The target is acyl-CoA-binding protein from a Myxococcales bacterium.

Target sequence: MSREEFDQARSRLDASKRSVDVTTQLELYGLYKQATEGDVQGSRPGALNIKARAKWDAWATRKGMSASEAQQAYVDLANQILEG

Starting binder, a nanobody, numbered sequentially along the chain: QVQLVESGGGLVQAGDSLRLSCAASGRTSSKAYRGWFRQALGKEREFVAVINWNGNRTYYTDSVKGRFTISRDNAKNTVYLQMNSLKPEDTAVYYCARVLFVGGAGGRFPVRPKYWGQGTQVTVSS

Folding the sequences together gives this model.
Amino acid sequence: MSREEFDQARSRLDASKRSVDVTTQLELYGLYKQATEGDVQGSRPGALNIKARAKWDAWATRKGMSASEAQQAYVDLANQILEG
Amino acid sequence: QVQLVESGGGLVQAGDSLRLSCAASGRTSSKAYRGWFRQALGKEREFVAVINWNGNRTYYTDSVKGRFTISRDNAKNTVYLQMNSLKPEDTAVYYCARVLFVGGAGGRFPVRPKYWGQGTQVTVSS
Repeated sequence: MSREEFDQARSRLDASKRSVDVTTQLELYGLYKQATEGDVQGSRPGALNIKARAKWDAWATRKGMSASEAQQAYVDLANQILEG
Repeated sequence: QVQLVESGGGLVQAGDSLRLSCAASGRTSSKAYRGWFRQALGKEREFVAVINWNGNRTYYTDSVKGRFTISRDNAKNTVYLQMNSLKPEDTAVYYCARVLFVGGAGGRFPVRPKYWGQGTQVTVSS
């Protein structure tokens, strides 16, 4: 999976105008961070910081995926969203 | 709408094999990820297996690795679960699902089910 296919998937999602629920947005975010920055960094945000905590958790769930694996999963999820 | 119909369940003895089928109809997609889940009495529904659109990526929960095989026939919009060396612990209602593959670390298989079938009972007697 090339970096170009990964970047194109992100652009296609942005252009599609499809409504994407919060859960799926977090999954895309976590895969994107894993693909571009590797394993999750820092400590889990405090319970009152709900948005930051959800984003950290989404990234943490993907800990251990290689960049190539995370890129492929991102492309697959994007394609599933764009279908239909 | 996607409609998923499971078949092939039944009562078998420990050590037997059984093959489940899941036919999809309605607004189907040849590129959808498909999976199997199961729910034993009094327990939460759990992930069993998932297969990607062309069949070249599969993932299994640890308890079924080496015994169960997921496969698909895209011409028939059908997914199969071949269950070998069945154990009483495999007794459950088996559901097929159309799922989003949402990624996960090695050995983990986070999928998020989107559409469910009605389920088929598998009972394995000792």

Every structure and every effect on binding described here is a plausible estimate from a computer model, not a laboratory measurement.

## Trial 1: Gly103

Predicted affinity class for arginine in place of Gly103: unaltered. Gly103 lies in CDR3, the longest of the nanobody's three binding loops. Glycine has no side chain beyond a hydrogen, whereas arginine is long and positively charged, so this is a large change in chemistry. The model cannot place either version reliably on the target, which leaves no contacts to compare and no explanation for the result. The starting design remains the incumbent.

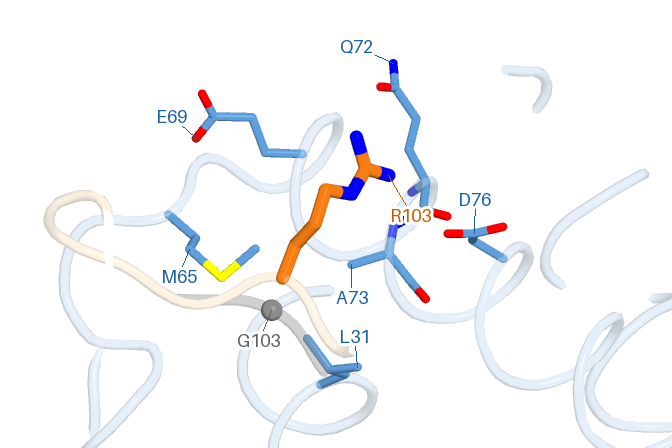
Arginine in place of the binder's Gly103, with the old side chain in gray, the new one in orange and the target's Leu31, Met65, Glu69, Gln72, Ala73 and Asp76 in blue. Dashes in these pictures mark polar contacts in a single prediction; the text follows the consensus of the predictions, so the two can differ.

## Trial 2: Lys31

According to the prediction, tryptophan in place of Lys31 makes the binder worse at holding the target. Lys31 is in CDR1, another of the binding loops. The mutation exchanges a flexible, positively charged side chain for a bulky, uncharged aromatic one. Neither version has a dependable pose, so the contacts do not show what is lost. The loss of positive charge is one possible reason, but a single substitution cannot separate charge from shape. The starting design stays the incumbent.

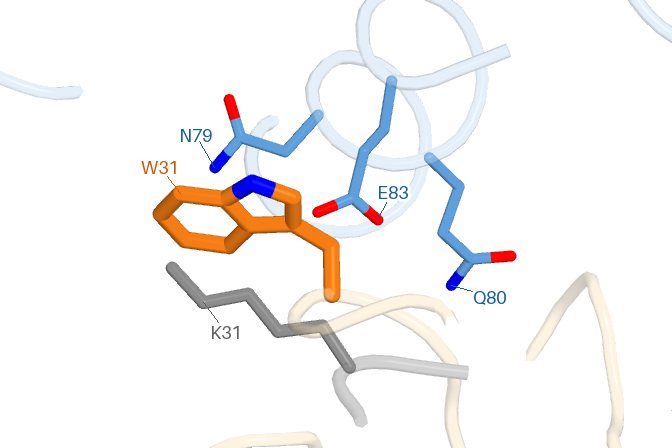
Tryptophan in place of the binder's Lys31, near the target's Asn79, Gln80 and Glu83.

## Trial 3: Val102

All told, the variant with glutamate in place of Val102 is predicted to bind the target more weakly. Val102 is in CDR3, next to Gly103. Valine is compact and nonpolar; glutamate is longer and negatively charged. Again the model settles on no trustworthy pose before or after the mutation, so the contacts cannot say whether the new charge or the lost nonpolar surface matters. The incumbent is unchanged.

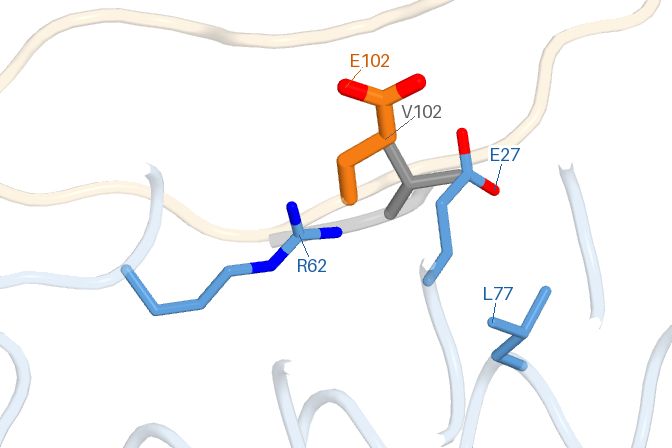
Glutamate in place of the binder's Val102, near the target's Glu27, Arg62 and Leu77.

## Trial 4: Lys31

If alanine takes the place of Lys31, binding to the target is likely to be poorer, by the model's estimate. This mutation trims the CDR1 side chain to a single methyl group, removing its length and its charge together. No contacts can be read with confidence for either version. Still, alanine is small and tryptophan is large, and both are predicted to be worse than lysine. What they share is the absence of a positive charge, so charge is a reasonable inference for what this position needs. The starting design is still the incumbent.

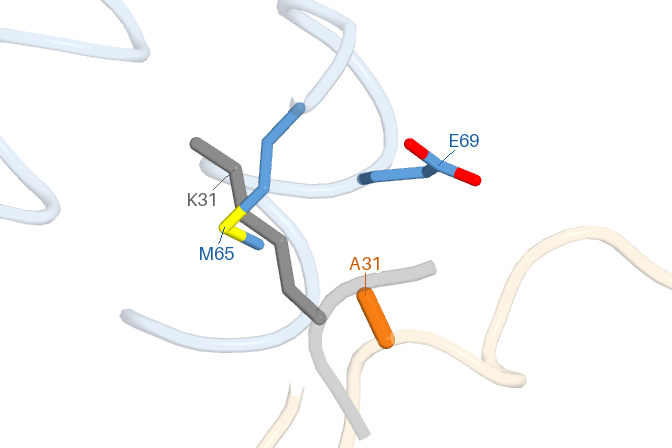
Alanine in place of the binder's Lys31, with the old binder laid onto the new pose and the target's Met65 and Glu69 drawn.

## Trial 5: Gly103

The variant with glutamine in place of Gly103 is annotated, by prediction, as affinity-enhancing. The incumbent has no reliable pose, but with glutamine at this CDR3 position the model finds one. Gln103 makes light contact with the target's Leu31, Arg62, Met65 and Ala73. Glutamine gives the loop an uncharged polar side chain where glycine offers almost nothing, and that added reach may be what helps. The contacts are slight, so the inference is a modest one. This variant becomes the new incumbent.

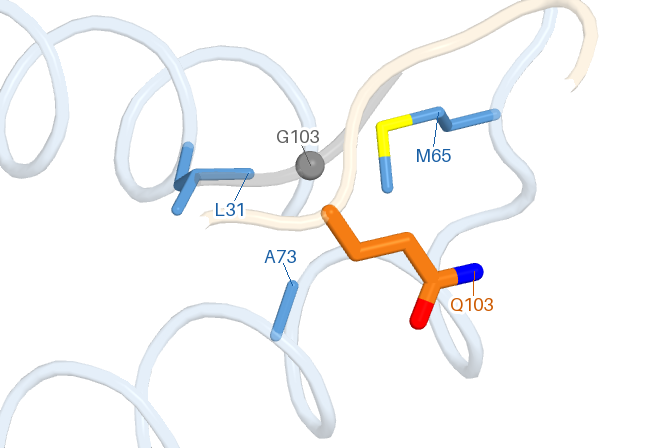
Glutamine in place of the binder's Gly103, near the target's Leu31, Met65 and Ala73.

## Trial 6: Pro110

Histidine in place of Pro110 makes predicted binding much stronger. Pro110 sits farther along CDR3 and has no lasting contact with the target in the incumbent. His110 forms a hydrogen bond to the target's Glu27. The likely reason is polarity: histidine's side chain can hydrogen bond, and proline's cannot. There is a small cost elsewhere, as the binder's Ala105 no longer rests against the target's Arg62. The histidine variant is carried forward as the incumbent.

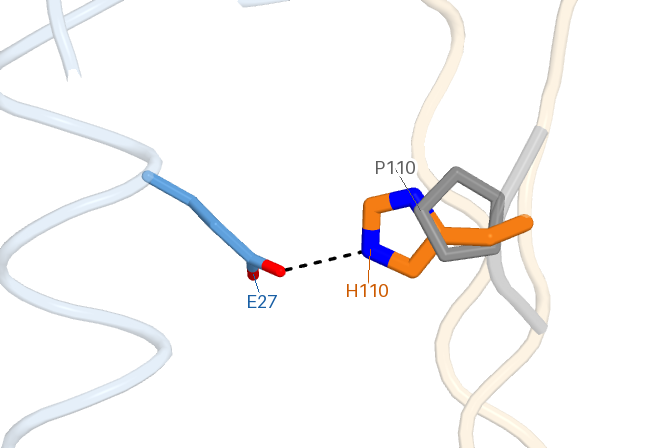
Histidine in place of the binder's Pro110, near the target's Glu27.

## Trial 7: Lys31 and Tyr33

Predicted affinity class for phenylalanine in place of Lys31 together with asparagine in place of Tyr33: severely compromised. Both residues are in CDR1. In the incumbent, Lys31 lies against the target's Asn79 and Glu83, while Tyr33 hydrogen bonds to the target's Asp76 and covers part of Asp76 and Gln80. With both mutations made, the model no longer finds a dependable pose. The pair removes a positive charge and a large aromatic side chain at once, so the trial cannot divide the blame between them. The incumbent is kept.

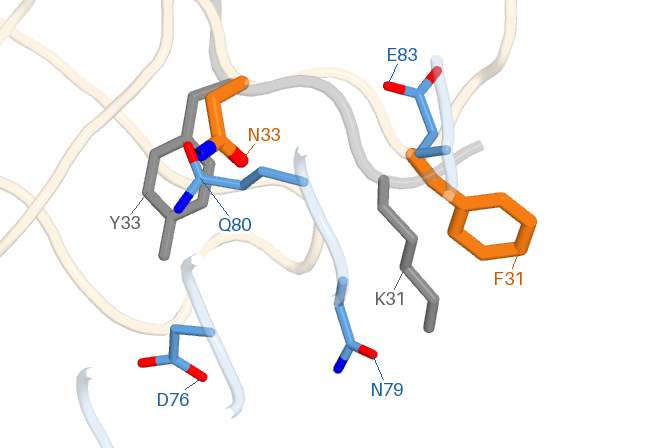
Phenylalanine in place of the binder's Lys31 and asparagine in place of its Tyr33, near the target's Asp76, Asn79, Gln80 and Glu83.

## Trial 8: Tyr33

According to the prediction, histidine in place of Tyr33 makes the binder far worse at holding the target. This time the CDR1 tyrosine changes alone. His33 still touches the target's Gln80, but the hydrogen bond to Asp76 and the contact with that residue's surface are gone. The binder's Ser29 also loses its place against the target's Gly84. Histidine is aromatic and polar, as tyrosine is, but smaller, so reduced reach towards Asp76 is a plausible reason. The incumbent stands.

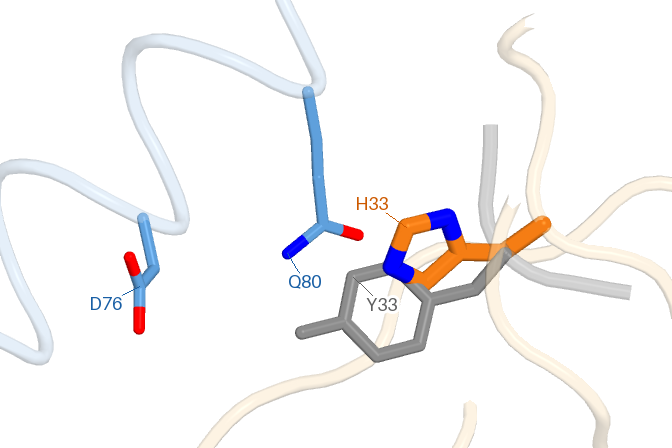
Histidine in place of the binder's Tyr33, near the target's Asp76 and Gln80.

## Trial 9: Val102 and Arg112

All told, the variant with asparagine in place of Val102 and lysine in place of Arg112 is predicted to bind the target more weakly. Both positions are in CDR3. Val102 rests against the target's Glu27 and Leu77; Asn102 instead hydrogen bonds to the target's Glu27 and Arg62. Arg112 forms salt bridges with the target's Asp21 and Glu27, touches Thr23 and hydrogen bonds to Thr24; Lys112 keeps only the salt bridge with Asp21. The backbone of the binder's Gln103 gains a hydrogen bond to Arg62. The new polar contacts apparently do not repay the lost ones, though the two mutations' shares cannot be separated. The incumbent is retained.

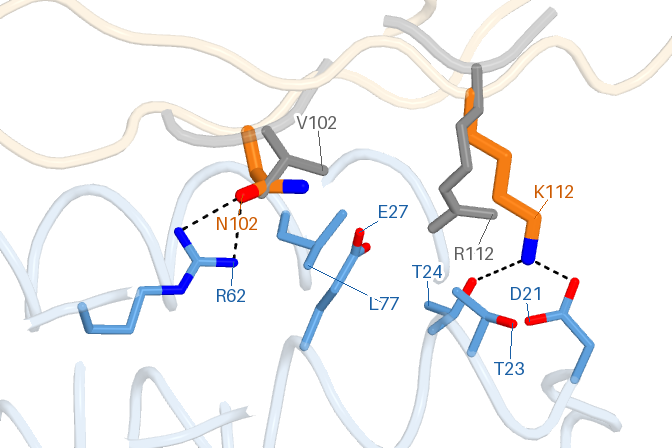
Asparagine in place of the binder's Val102 and lysine in place of its Arg112, near the target's Asp21, Thr23, Thr24, Glu27, Arg62 and Leu77.

## Trial 10: Phe101 and His110

If threonine replaces Phe101 and tyrosine replaces His110, binding to the target is likely to be much poorer, as the model sees it. In the incumbent, the backbone of Phe101 hydrogen bonds to the target's Gln80, and His110 hydrogen bonds to Glu27. Neither contact can be placed with confidence afterwards. Threonine also has a backbone, and tyrosine is also able to hydrogen bond, so the old contacts do not explain the failure or show which CDR3 mutation matters more. The incumbent remains.

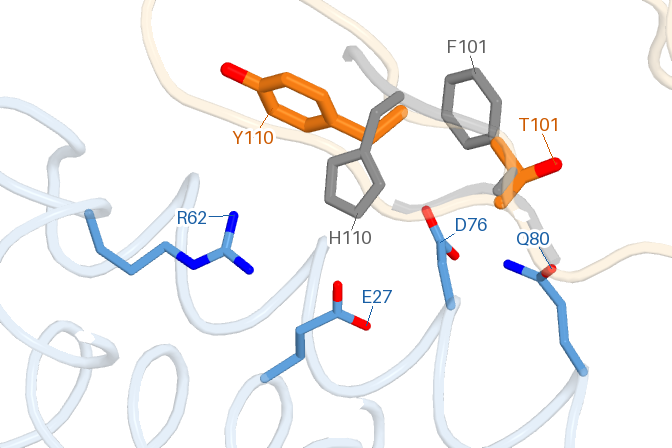
Threonine in place of the binder's Phe101 and tyrosine in place of its His110, near the target's Glu27, Arg62, Asp76 and Gln80.

## Trial 11: Ala32 and Ala105

The variant with leucine in place of both Ala32 and Ala105 is annotated, by prediction, as affinity-enhancing. In CDR1, Ala32 has no lasting contact, whereas Leu32 settles against the target's Gly84. In CDR3, Ala105 only grazes the target's Arg62, Lys63 and Met65, whereas Leu105 sits firmly against Gly64 and Met65. The neighboring Lys31 gains a salt bridge with the target's Glu83, while Ser29 gives up its contact with Gly84. Leucine's larger nonpolar side chain probably covers more of the target's surface, but the benefit belongs to the pair. This variant becomes the incumbent.

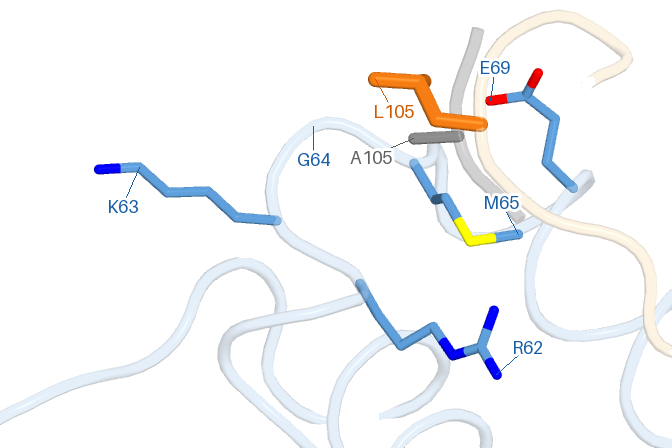
Leucine in place of the binder's Ala105, near the target's Arg62, Lys63, Gly64, Met65 and Glu69.

## Trial 12: Lys31

Arginine in place of Lys31 makes predicted binding no different. Lys31 now lies against the target's Asn79 and Glu83, forms a salt bridge with Glu83 and shares a backbone-to-backbone hydrogen bond with it. Arg31 keeps all of these. Both side chains are long and positively charged, which probably explains why they are interchangeable here. With no predicted gain, the incumbent keeps its lysine.

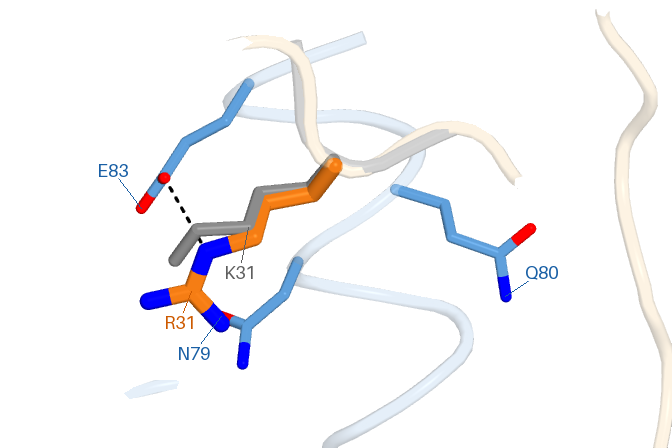
Arginine in place of the binder's Lys31, near the target's Asn79, Gln80 and Glu83.

## Trial 13: Gly104

Predicted affinity class for leucine in place of Gly104: severely compromised. Gly104, in the middle of CDR3, has only a faint contact with the target's Arg62 and Met65. After the mutation, the model has no dependable pose to offer. So slight a contact cannot account for so large a loss. A likelier reason is size: leucine adds bulk where glycine has none, and the loop may not have room for it. The incumbent is unchanged.

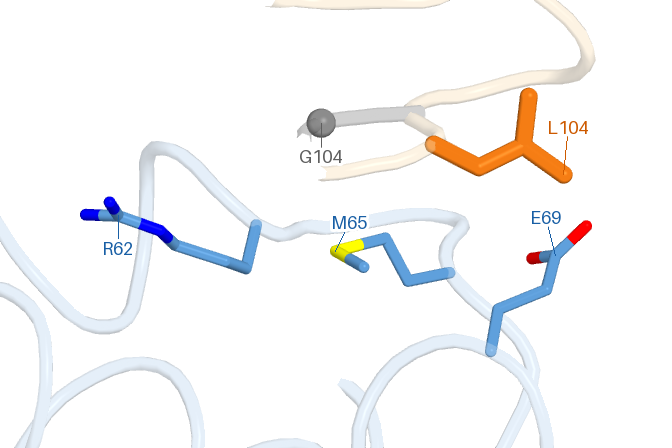
Leucine in place of the binder's Gly104, near the target's Arg62, Met65 and Glu69.

## Trial 14: Phe101

According to the prediction, leucine in place of Phe101 makes the binder no better or worse at holding the target. The CDR3 residue's backbone hydrogen bond to the target's Gln80 survives, as it may well do when only the side chain changes. Elsewhere in the loop, Gln103 comes to rest against the target's Ala73 and hydrogen bonds to Asp76, and the backbone of Gly106 hydrogen bonds to Glu69. These extra contacts bring no predicted benefit, a reminder that counting contacts is not the same as estimating affinity. The incumbent keeps its phenylalanine.

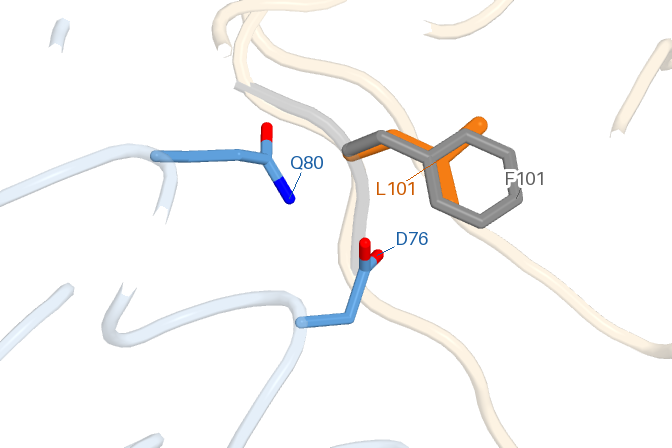
Leucine in place of the binder's Phe101, near the target's Asp76 and Gln80.

## Trial 15: Val102

All told, the variant with threonine in place of Val102 is predicted to bind the target far more weakly. Threonine is close to valine in size but carries a polar hydroxyl group. Thr102 hydrogen bonds to the target's Glu27, yet it gives up valine's contact with the surface of Glu27 and Leu77. The salt bridge between the binder's Lys31 and the target's Glu83 disappears as well. Because size hardly changes, the result suggests that this position favors a nonpolar side chain. The incumbent stays in place.

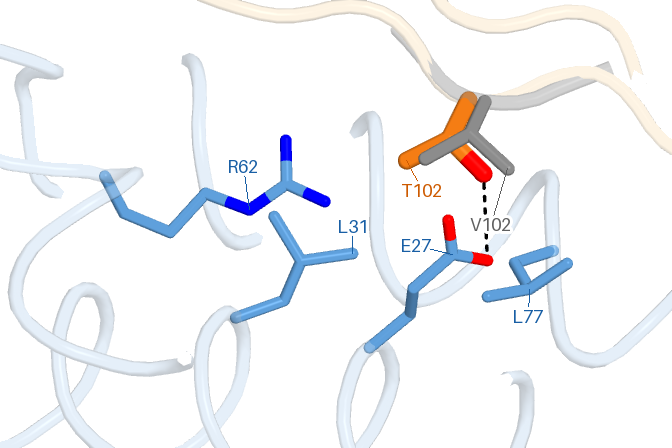
Threonine in place of the binder's Val102, near the target's Glu27, Leu31, Arg62 and Leu77.

## Trial 16: Lys31

If isoleucine takes the place of Lys31, binding to the target is likely to be much poorer, according to the model. Ile31 has no lasting contact with the target: the salt bridge and backbone hydrogen bond to Glu83 are lost, along with the contact with Asn79. The whole pose shifts, and the binder's Leu32 leaves the target's Gly84. Isoleucine is uncharged and cannot form a salt bridge with Glu83, which is the likeliest reason. The incumbent is kept.

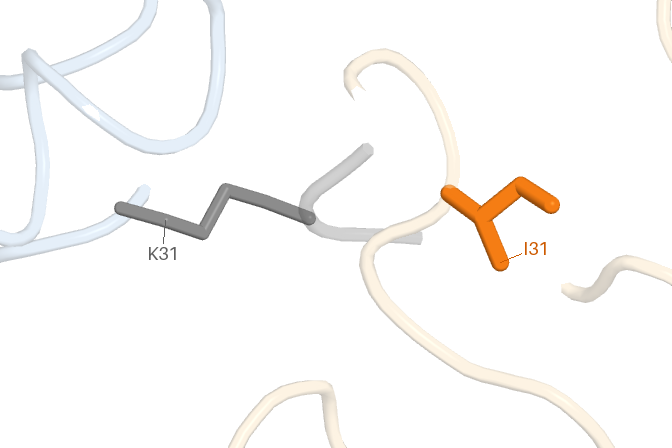
Isoleucine in place of the binder's Lys31, with the old binder laid onto the new pose and no target residue close enough to be drawn.

## Trial 17: Arg57

The variant with glutamate in place of Arg57 is annotated, by prediction, as strongly affinity-lowering. Arg57 is in CDR2, the remaining binding loop, and makes only a light contact with the target's Gln72 and Asp76. The mutation reverses its charge, and the model then finds no reliable pose. A negative side chain near the target's negative Asp76 would be expected to repel it, which may be why a residue at the edge matters so much. The incumbent is not replaced.

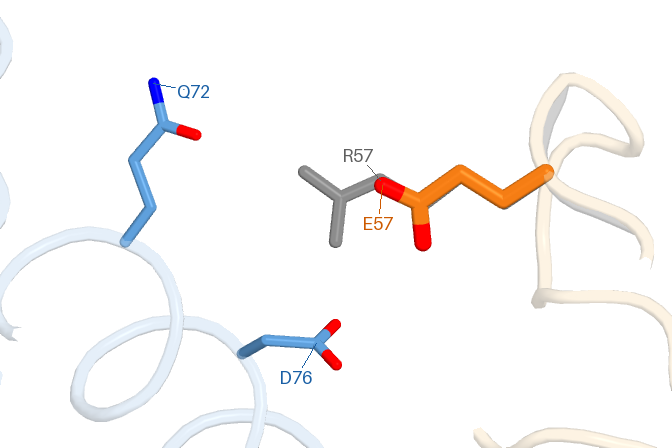
Glutamate in place of the binder's Arg57, with the variant laid onto the earlier design's pose and the target's Gln72 and Asp76 drawn.

## The final design

The best design overall is the incumbent from trial 11. It carries leucine in place of Ala32, glutamine in place of Gly103, leucine in place of Ala105 and histidine in place of Pro110, and it is predicted to bind far more strongly than the starting design.

Final binder sequence: QVQLVESGGGLVQAGDSLRLSCAASGRTSSKLYRGWFRQALGKEREFVAVINWNGNRTYYTDSVKGRFTISRDNAKNTVYLQMNSLKPEDTAVYYCARVLFVQGLGGRFHVRPKYWGQGTQVTVSS

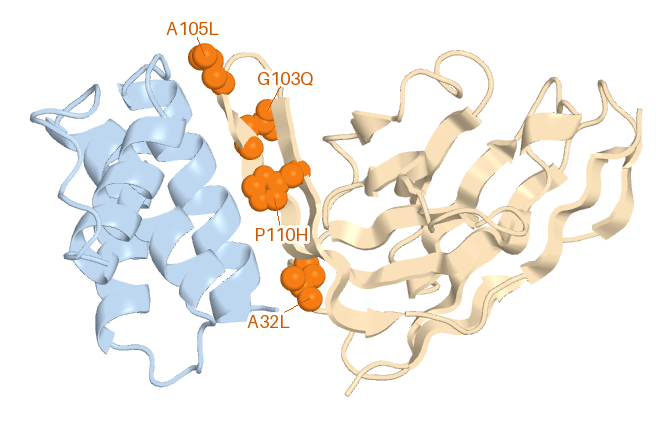
The whole final complex, with the target in pale blue, the binder in pale orange and the side chains that differ from the start as orange spheres.

## What this target wants from a binder

The predictions favor a positive charge at position 31, facing the target's Glu83. Lysine and arginine serve equally well; tryptophan, alanine and isoleucine do not, and phenylalanine fails in company with asparagine at position 33. Position 33 favors tyrosine, which reaches Asp76 and Gln80.

In CDR3, position 102 favors nonpolar valine against Glu27 and Leu77. Glutamate and threonine are both predicted to be worse, as is asparagine when paired with lysine at position 112. Arginine at 112 engages Asp21, Thr23, Thr24 and Glu27, but its advantage over lysine was never tested alone. Histidine at 110 is favored over proline, and glutamine at 103 over glycine. Leucines at 32 and 105 help as a pair. Position 101 accepts phenylalanine or leucine; threonine there was tried only alongside tyrosine at 110.

The predictions advise against bulk at position 104, negative charge at position 57, and trading valine at 102 for a polar side chain merely to gain a hydrogen bond.